The starting design was an antibody Fv modelled against a largely helical surface of a MarR-family DNA-binding transcriptional regulator from Eubacteriales. All structures and changes in binding were computed, not measured.

Target: MNVNNSLSRRVGHITKCTQQHMDTALKPLELSSGSYPFILTLSDEEGINLEKLSRRIHVDKAMSTRTIQKLILLGYIKKLPDSKDQRACKLYLTDKAKEAVPVIRKALYDWIDQITVDIPEDKLEELYGMLDTILARAEEK

Starting design: VH: QVQLVQSGAEVKKPGASVKVSCKAFGYTDNKYFIHWVRQAPGQGLEWVGWIAMASGKTKYAQKFQGRVTMTRDTSISTAYMELSRLRSDDTAVYYCARPTGKFRTNALSVWGQGTMVTVSS VL: DIQMTQSPSSVSASVGDRVTIACRASQDISDLLNWYQQRPGKAPQLLIYAADILQSGVPSRFSGSGSGTDFTLTINSLQPEDFATYYCQQGYSWPLTFGGGTKLEIK

Here is the predicted structure of the unmutated complex.
Amino acid sequence: MNVNNSLSRRVGHITKCTQQHMDTALKPLELSSGSYPFILTLSDEEGINLEKLSRRIHVDKAMSTRTIQKLILLGYIKKLPDSKDQRACKLYLTDKAKEAVPVIRKALYDWIDQITVDIPEDKLEELYGMLDTILARAEEK
Amino acid sequence: QVQLVQSGAEVKKPGASVKVSCKAFGYTDNKYFIHWVRQAPGQGLEWVGWIAMASGKTKYAQKFQGRVTMTRDTSISTAYMELSRLRSDDTAVYYCARPTGKFRTNALSVWGQGTMVTVSS
Amino acid sequence: DIQMTQSPSSVSASVGDRVTIACRASQDISDLLNWYQQRPGKAPQLLIYAADILQSGVPSRFSGSGSGTDFTLTINSLQPEDFATYYCQQGYSWPLTFGGGTKLEIK
């Protein structure tokens, strides 16, 4: 098997193309492929600290700190003191970020629609099932 | 621009079969599902199944397995749903519907006008 | 099958009111929750897909939220045309399943 035709090459290249699309689509919001995942992750669970957020996104703490500081400056994220530990801070979405979440999600869905346009829906169903099987194996390791 | 047009109302006796058609207009290809959803009078919505227009592959809700048959004719962009061994509780409006785009939300954005099927003795 | 539980089953409200409708899935369905409006004698119409994305042409007074199992449809500043029945529907797995509906009536 040629490495250029491998599963990991295909998945990696699709991911890079997706990141480039999101950089372009989210530019009017001053968001990027490096920053929007912080907003989406907090949308799933507000009130987590920076360390937990970093682990969920798989980004090192230094990079996460810089990204969060930028998102605070842009008005997307706010820090509030932990009610049980005043020295700790928890991260929350602002109303600006909550309004941005559906825009971010639509950009992702529109992209998937574009890159799968030539594949019949029943074939997409089969593909997603196979990818789920592969993903389950990958996560076991 | 994009629309689904269904055949007219049907009155049937218990034990009979009914075949409802759904013609698609404004589509450029056959790479989509047509879903069927029914609604008994005064009741909620119930998914019956789908047919893939390209392949003819089907999936039916377990409740209808063995009584429903979905077919299509790609040359006239038409899907069909046939329900056999009709009972009085099959009385409902039968809708065809399909999603927008190809991404997997399974949101049904285009609906036919509905076909009333009445089953009475 | 994934059961969708909708509440309340009916609500009376006045023009200008804010109304919130809840929908709960029997298992995690991610953000694959859709909302429909059905006026009497008409086919359902898609309002919101993927939990919080407005369908084209839907007024901004409609909004959705939620993920996982708990979802909400909110209508701000009700208009006369909003008195209808609302359904949630999961798009996560076959069979597709709908909530029991919420009838929004004029007070």
């Amino acid at each position: 098997m040629n490495v250029n035709n491998s599963l990991s090459r295909r998945v990696g290249h699709i991911t890079k193309c997706t990141q480039q699309h999101m950089d372009t689509a989210l530019k009017p919001l001053e968001l990027s492929s490096g920053s929007y995942p912080f907003i989406l992750t907090l949308s799933d669970e507000e009130g987590i600290n920076l360390e937990k957020l970093s682990r969920r996104i798989h980004v090192d703490k230094a990079m996460s700190t810089r990204t969060i500081q930028k998102l605070i400056l842009l008005g997307y994220i706010k820090k509030l003191p932990d009610s049980k530990d005043q020295r700790a801070c928890k991260l929350y979405l602002t109303d600006k970020a909550k309004e941005a979440v559906p825009v971010i999600r639509k950009a992702l869905y529109d992209w998937i629609d574009q890159i799968t346009v030539d594949i019949p829906e029943d074939k997409l169903e089969e593909l997603y099932g196979m990818l789920d099987t592969i993903l389950a194996r990958a996560e076991e390791k | 621009q994009v629309q689904l047009v269904q055949s007219g109302a049907e009155v049937k006796k218990p034990g009979a079969s009914v075949k409802v058609s759904c013609k698609a207009f404004g589509y450029t290809d056959n790479k989509y599902f047509i879903h069927w959803v029914r609604q008994a009078p005064g009741q909620g919505l119930e998914w019956v199944g789908w047919i893939a227009m390209a392949s003819g592959k089907t999936k039916y809700a377990q409740k209808f397995q063995g009584r429903v048959t979905m077919t299509r004719d790609t040359s006239i962009s038409t899907a069909y749903m046939e329900l056999s061994r009709l009972r009085s509780d099959d009385t409902a409006v039968y809708y065809c519907a399909r999603p927008t785009g190809k991404f997997r939300t399974n949101a049904l954005s285009v609906w036919g006008q509905g076909t009333m099927v009445t089953v009475s003795s | 099958d994934i059961q969708m539980t909708q509440s309340p089953s009916s609500v009376s409200a006045s023009v200008g009111d804010r109304v919130t409708i809840a929908c709960r899935a029997s298992q995690d369905i991610s953000d694959l929750l859709n909302w429909y409006q059905q006026r009497p004698g008409k086919a359902p119409q898609l309002l919101i897909y993927a939990a919080d994305i407005l369908q084209s042409g839907v007024p901004s007074r409609f909004s959705g939220s939620g993920s996982g199992t708990d979802f909400t449809l909110t209508i701000n500043s009700l208009q006369p045309e909003d008195f209808a029945t609302y359904y949630c529907q999961q798009g996560y797995s076959w069979p597709l399943t709908f909530g029991g509906g919420t009838k929004l009536e004029i007070k």

Binder residues carry H: or L: for the heavy or light chain, each numbered sequentially, and target residues have no prefix. The heavy chain faced an acidic stretch, where H:K31 paired with D118, H:K57 with E126 and H:R104 with E125, while H:F33 lay against E121 and D122. H:F103, H:T105, L:A50 and L:I53 gathered around Y109, and L:D31 and L:D52 formed salt bridges with R105. Each candidate was compared with its parent, the best design at that point.

For the candidate carrying H:G101N and H:F103S, predicted affinity declined sharply. In CDR-H3, the glycine had grazed D113 and E121, and the phenylalanine had rested against Y109 and D113. No reliable binding mode emerged. Loss of the ring or of glycine's backbone freedom could have been responsible.

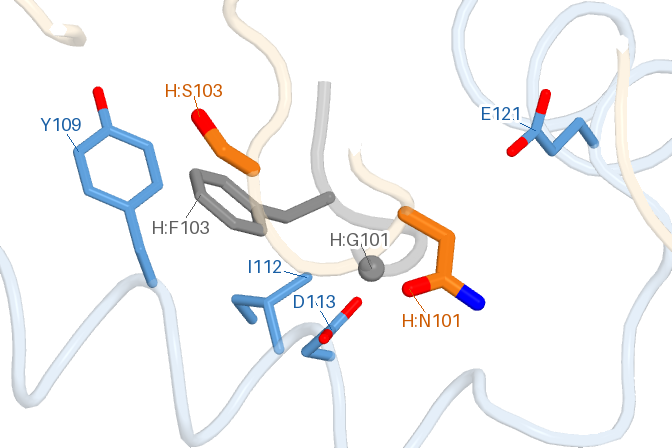
H:G101N and H:F103S are overlaid on the parent's pose near Y109, D113 and E121, with old side chains gray, new ones orange and target residues blue. Only one of the repeated predictions is pictured each time, with dashes for its possible hydrogen bonds; a bond that most other predictions lack is treated as absent in the text.

L:W94R appeared to leave predicted affinity lower. The CDR-L3 tryptophan had both packed against E125 and hydrogen-bonded to it. Arginine offered a salt bridge instead, while the bridge between H:K31 and D118 disappeared. The new charge pair may not have repaid these losses.

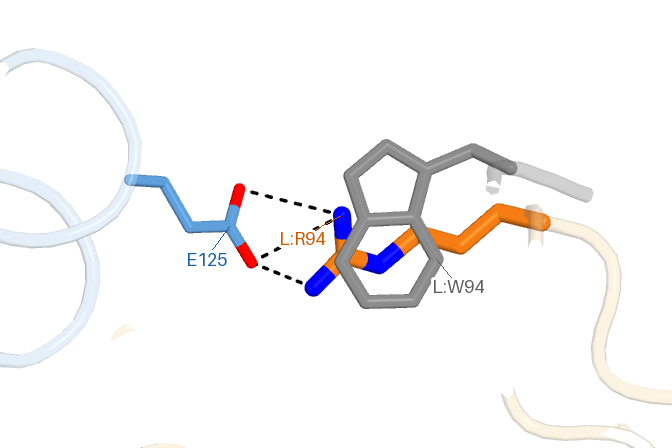
L:W94R is shown beside E125.

L:Y92K and L:W94R were evaluated together, and the prediction was neutral. L:R94 again paired with E125, and neither tyrosine nor lysine at L:92 made lasting contact with the target. Since L:W94R alone had been unfavorable, L:Y92K seemed to compensate indirectly, perhaps through added positive charge near an acidic surface. The parent was retained.

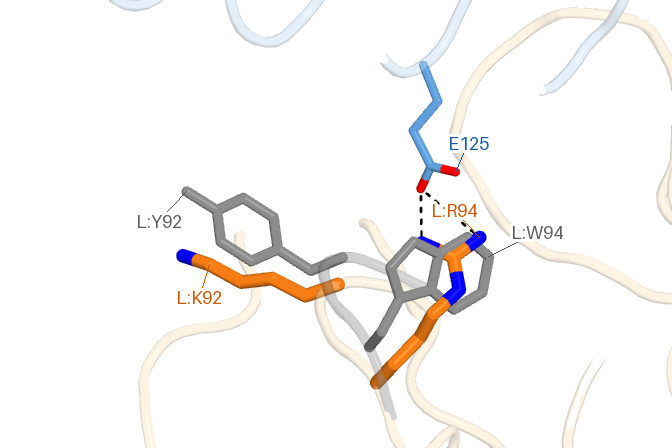
L:Y92K and L:W94R are shown with E125.

For the H:T105W candidate, computed affinity fell steeply. The CDR-H3 threonine had packed against Y109, whereas the tryptophan variant could not be placed with confidence. An indole was probably too large for a site shared with several other binder residues.

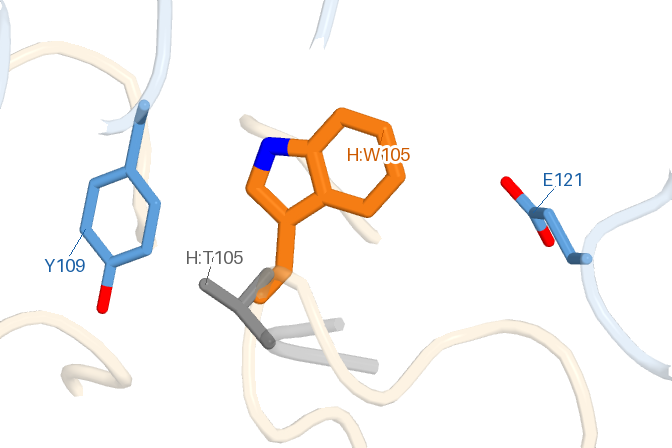
H:T105W is shown with Y109 and E121.

H:Y32R with H:F103N seemed to leave predicted affinity far lower. The CDR-H1 tyrosine had only brushed E121, and the candidate had no dependable pose. Exchanging the phenyl ring beside Y109 for a small polar amide was a plausible cause, although the arginine may also have contributed.

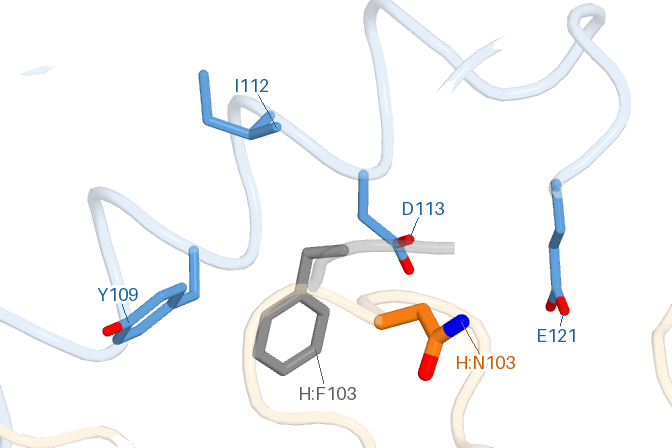
H:F103N is overlaid on the parent's pose near Y109, I112 and D113.

H:K31H and L:W94H were assessed together, and the predicted effect was strongly unfavorable. The CDR-H1 lysine had engaged both the carboxylate and backbone of D118 and lain against P120, while the tryptophan had held E125. The new contacts could not be established. Histidine, shorter than either and mostly uncharged, may have served neither role.

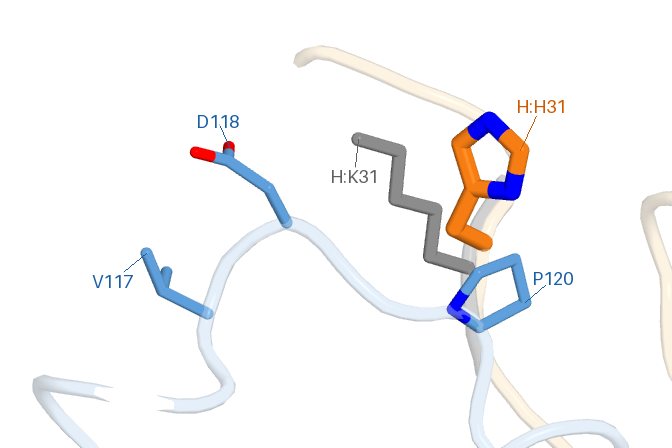
H:K31H is superimposed on the parent's pose beside V117, D118 and P120.

For the H:G101Y candidate, modelled affinity declined. Glycine's marginal contacts with D113 and E121 gave way to an uncertain pose. As with the earlier asparagine, the loop may have lacked room for a side chain or needed a conformation that glycine adopts more easily.

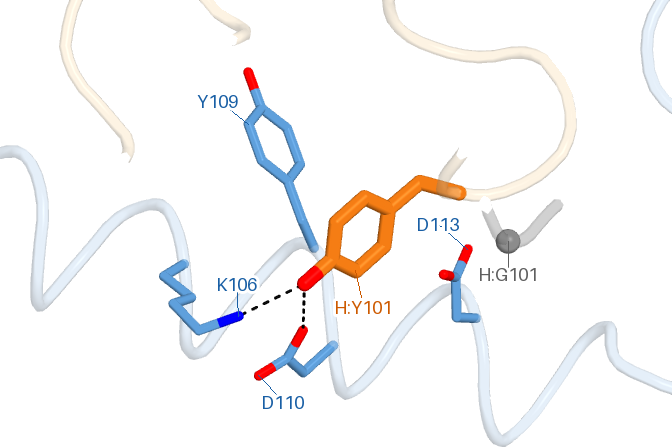
H:G101Y is shown with K106, Y109, D110 and D113.

H:F33H with H:K57H appeared to leave expected affinity much lower. The CDR-H1 phenylalanine had covered E121 and D122, and the CDR-H2 lysine had paired with E126. No convincing complex was obtained, possibly because nonpolar packing and a charge pair were weakened at once.

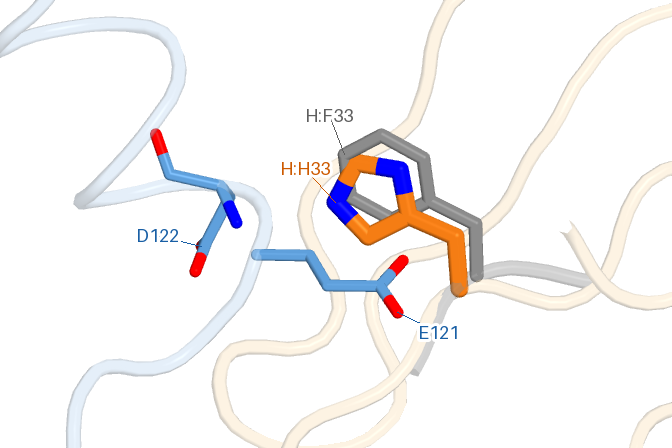
H:F33H is shown beside E121 and D122.

H:S55R and H:F103W were evaluated jointly, and the prediction was markedly unfavorable. The CDR-H2 serine had hydrogen-bonded to D122, and the phenylalanine had lain against Y109 and D113. The candidate's placement was unresolved. Arginine can complement an acid and tryptophan remains aromatic, but either could have been too bulky here.

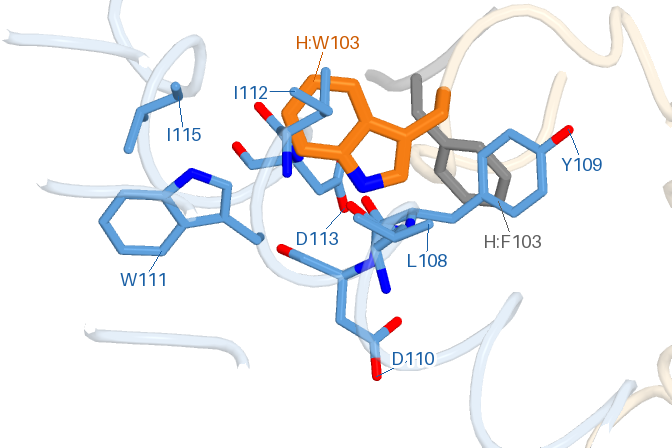
H:F103W is overlaid on the parent's pose beside the target segment containing Y109, I112 and D113.

For the candidate with H:K31D and H:K57Y, predicted affinity dropped substantially. The substitutions removed the lysines that had paired with D118 and E126, and no trustworthy pose remained. Aspartate may additionally have repelled D118, though the effects were not separated.

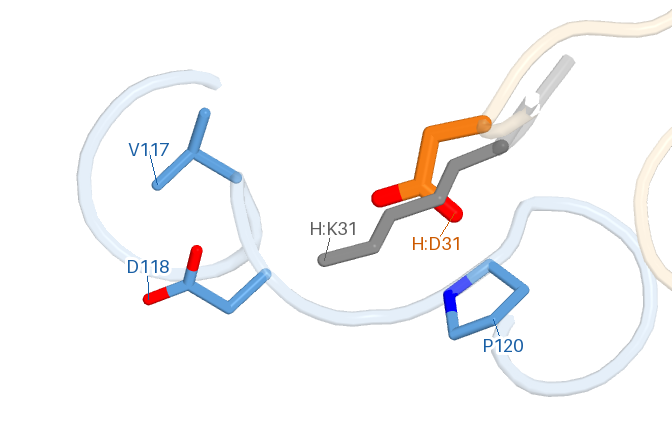
H:K31D is superimposed on the parent's pose near V117, D118 and P120.

L:L32I seemed to leave computed affinity lower. The CDR-L1 leucine had lightly touched Y109, whereas isoleucine made no persistent target contact. So small a contact explained little, but branching nearer the backbone may have disturbed local packing.

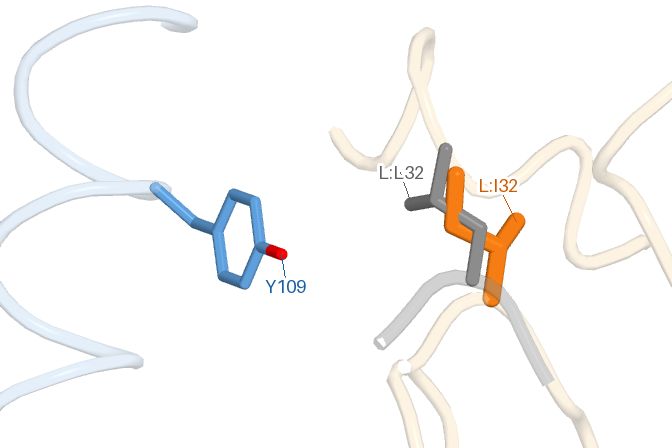
L:L32I is shown near Y109.

H:S55K and H:F103L were assessed together, and the predicted effect was strongly unfavorable. Serine's hydrogen bond to D122 and phenylalanine's packing against Y109 and D113 gave way to an undetermined binding mode. Serine, asparagine, tryptophan and leucine at H:103 had each accompanied a large decline. This suggested a need for phenylalanine's particular shape, although a second substitution was always present.

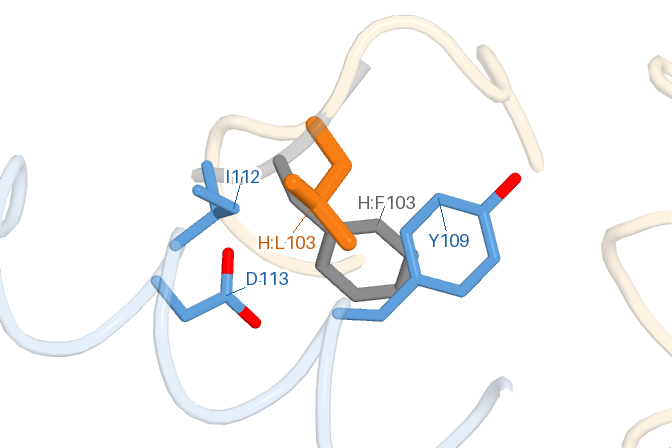
H:F103L is shown with Y109, I112 and D113.

For the candidate carrying L:D31E and L:D52S, predicted affinity improved. In CDR-L1, the longer glutamate kept the packing against R105 and the hydrogen bond to Y109. In CDR-L2, serine kept the contact with P102. Both salt bridges to R105 were lost, while framework residue L:S67 gained a hydrogen bond to D44. Exposed charge pairs often contribute little, and releasing these may have let the light chain settle more favorably. Neither substitution could be credited alone, and both were carried into the new parent.

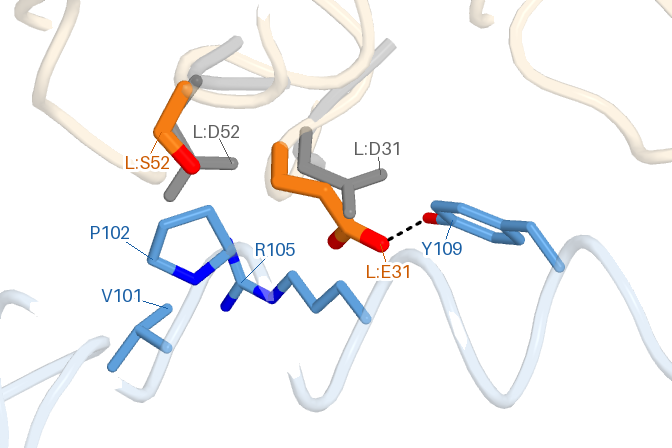
L:D31E and L:D52S are shown with V101, P102, R105 and Y109.

H:F33M appeared to leave predicted affinity higher. Methionine preserved the backbone hydrogen bond to E121 and the packing against E121 and D122. Elsewhere, H:K102 regained packing against V117, a contact seen in the starting design. A flexible nonpolar chain may have fitted this helical surface better than a rigid ring or the more polar histidine tried earlier. This candidate became the parent.

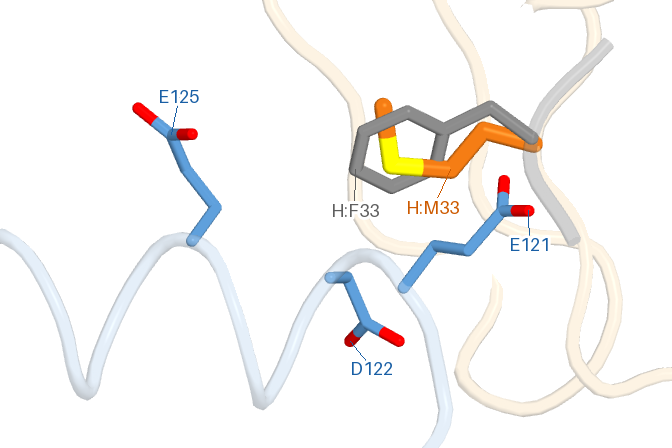
H:F33M is shown with E121, D122 and E125.

H:K102R and H:N106K were evaluated together, and the prediction was neutral. In CDR-H3, H:K102 had lain against T116, V117, E121 and L124, hydrogen-bonding to the backbones of V117 and I119 and, through its own backbone, to D113. Arginine merely skimmed D113, and H:F103 lost its packing against I112. H:K106 just reached E125, where asparagine had made no stable contact. The contacts did not explain why these losses cost so little. The parent was retained.

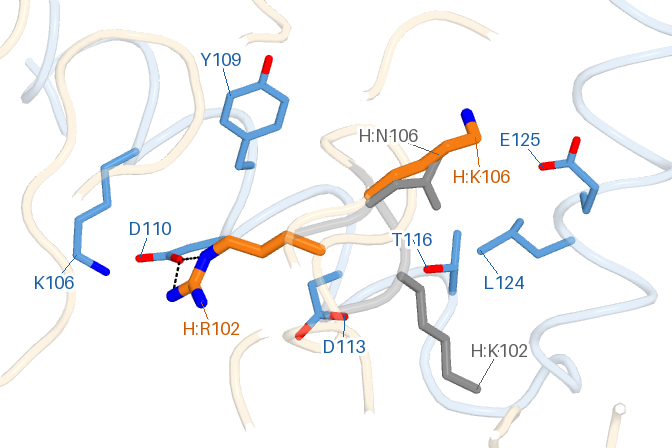
H:K102R and H:N106K are shown with target residues including D113, T116, L124 and E125.

The best design overall combined H:F33M, L:D31E and L:D52S. It had a confidently modelled interface and was predicted to bind far better than the starting design.

Final design: VH: QVQLVQSGAEVKKPGASVKVSCKAFGYTDNKYMIHWVRQAPGQGLEWVGWIAMASGKTKYAQKFQGRVTMTRDTSISTAYMELSRLRSDDTAVYYCARPTGKFRTNALSVWGQGTMVTVSS VL: DIQMTQSPSSVSASVGDRVTIACRASQDISELLNWYQQRPGKAPQLLIYAASILQSGVPSRFSGSGSGTDFTLTINSLQPEDFATYYCQQGYSWPLTFGGGTKLEIK

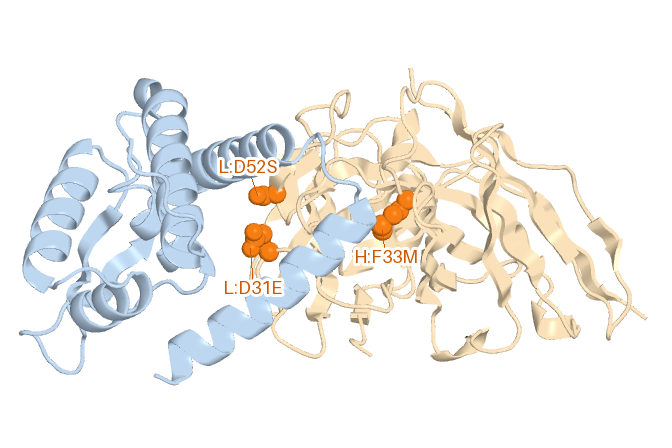
The final complex is shown with the target pale blue, the binder pale orange and side chains that differ from the start as orange spheres.

Taken together, the predictions favored a binder that enclosed Y109 closely and met the acidic stretch with basic and hydrogen-bonding groups. Around Y109, this meant phenylalanine at H:103, compact threonine at H:105 and nonpolar L:A50 and L:I53, with H:G101 and L:L32 retained nearby. Beside R105 and P102, glutamate at L:31 combined with serine at L:52 was preferred to the aspartates.

Along the acidic stretch, the favored design placed flexible, nonpolar methionine at H:33, a small hydroxyl at H:55 for D122 and tryptophan at L:94 for E125. Lysines at H:31 and H:102 hydrogen-bonded to the backbone of the V117 to P120 loop, while H:K57, H:R98 and H:R104 paired with E126, E121 and D132, respectively. The predictions argued against bulky aromatics at H:101 or H:105 and against trading tryptophan's contacts at L:94 for a salt bridge alone. On the less direct evidence of paired substitutions, they also disfavored replacing H:F103, putting long basic side chains at H:55, or removing the positive charges at H:31 and H:57.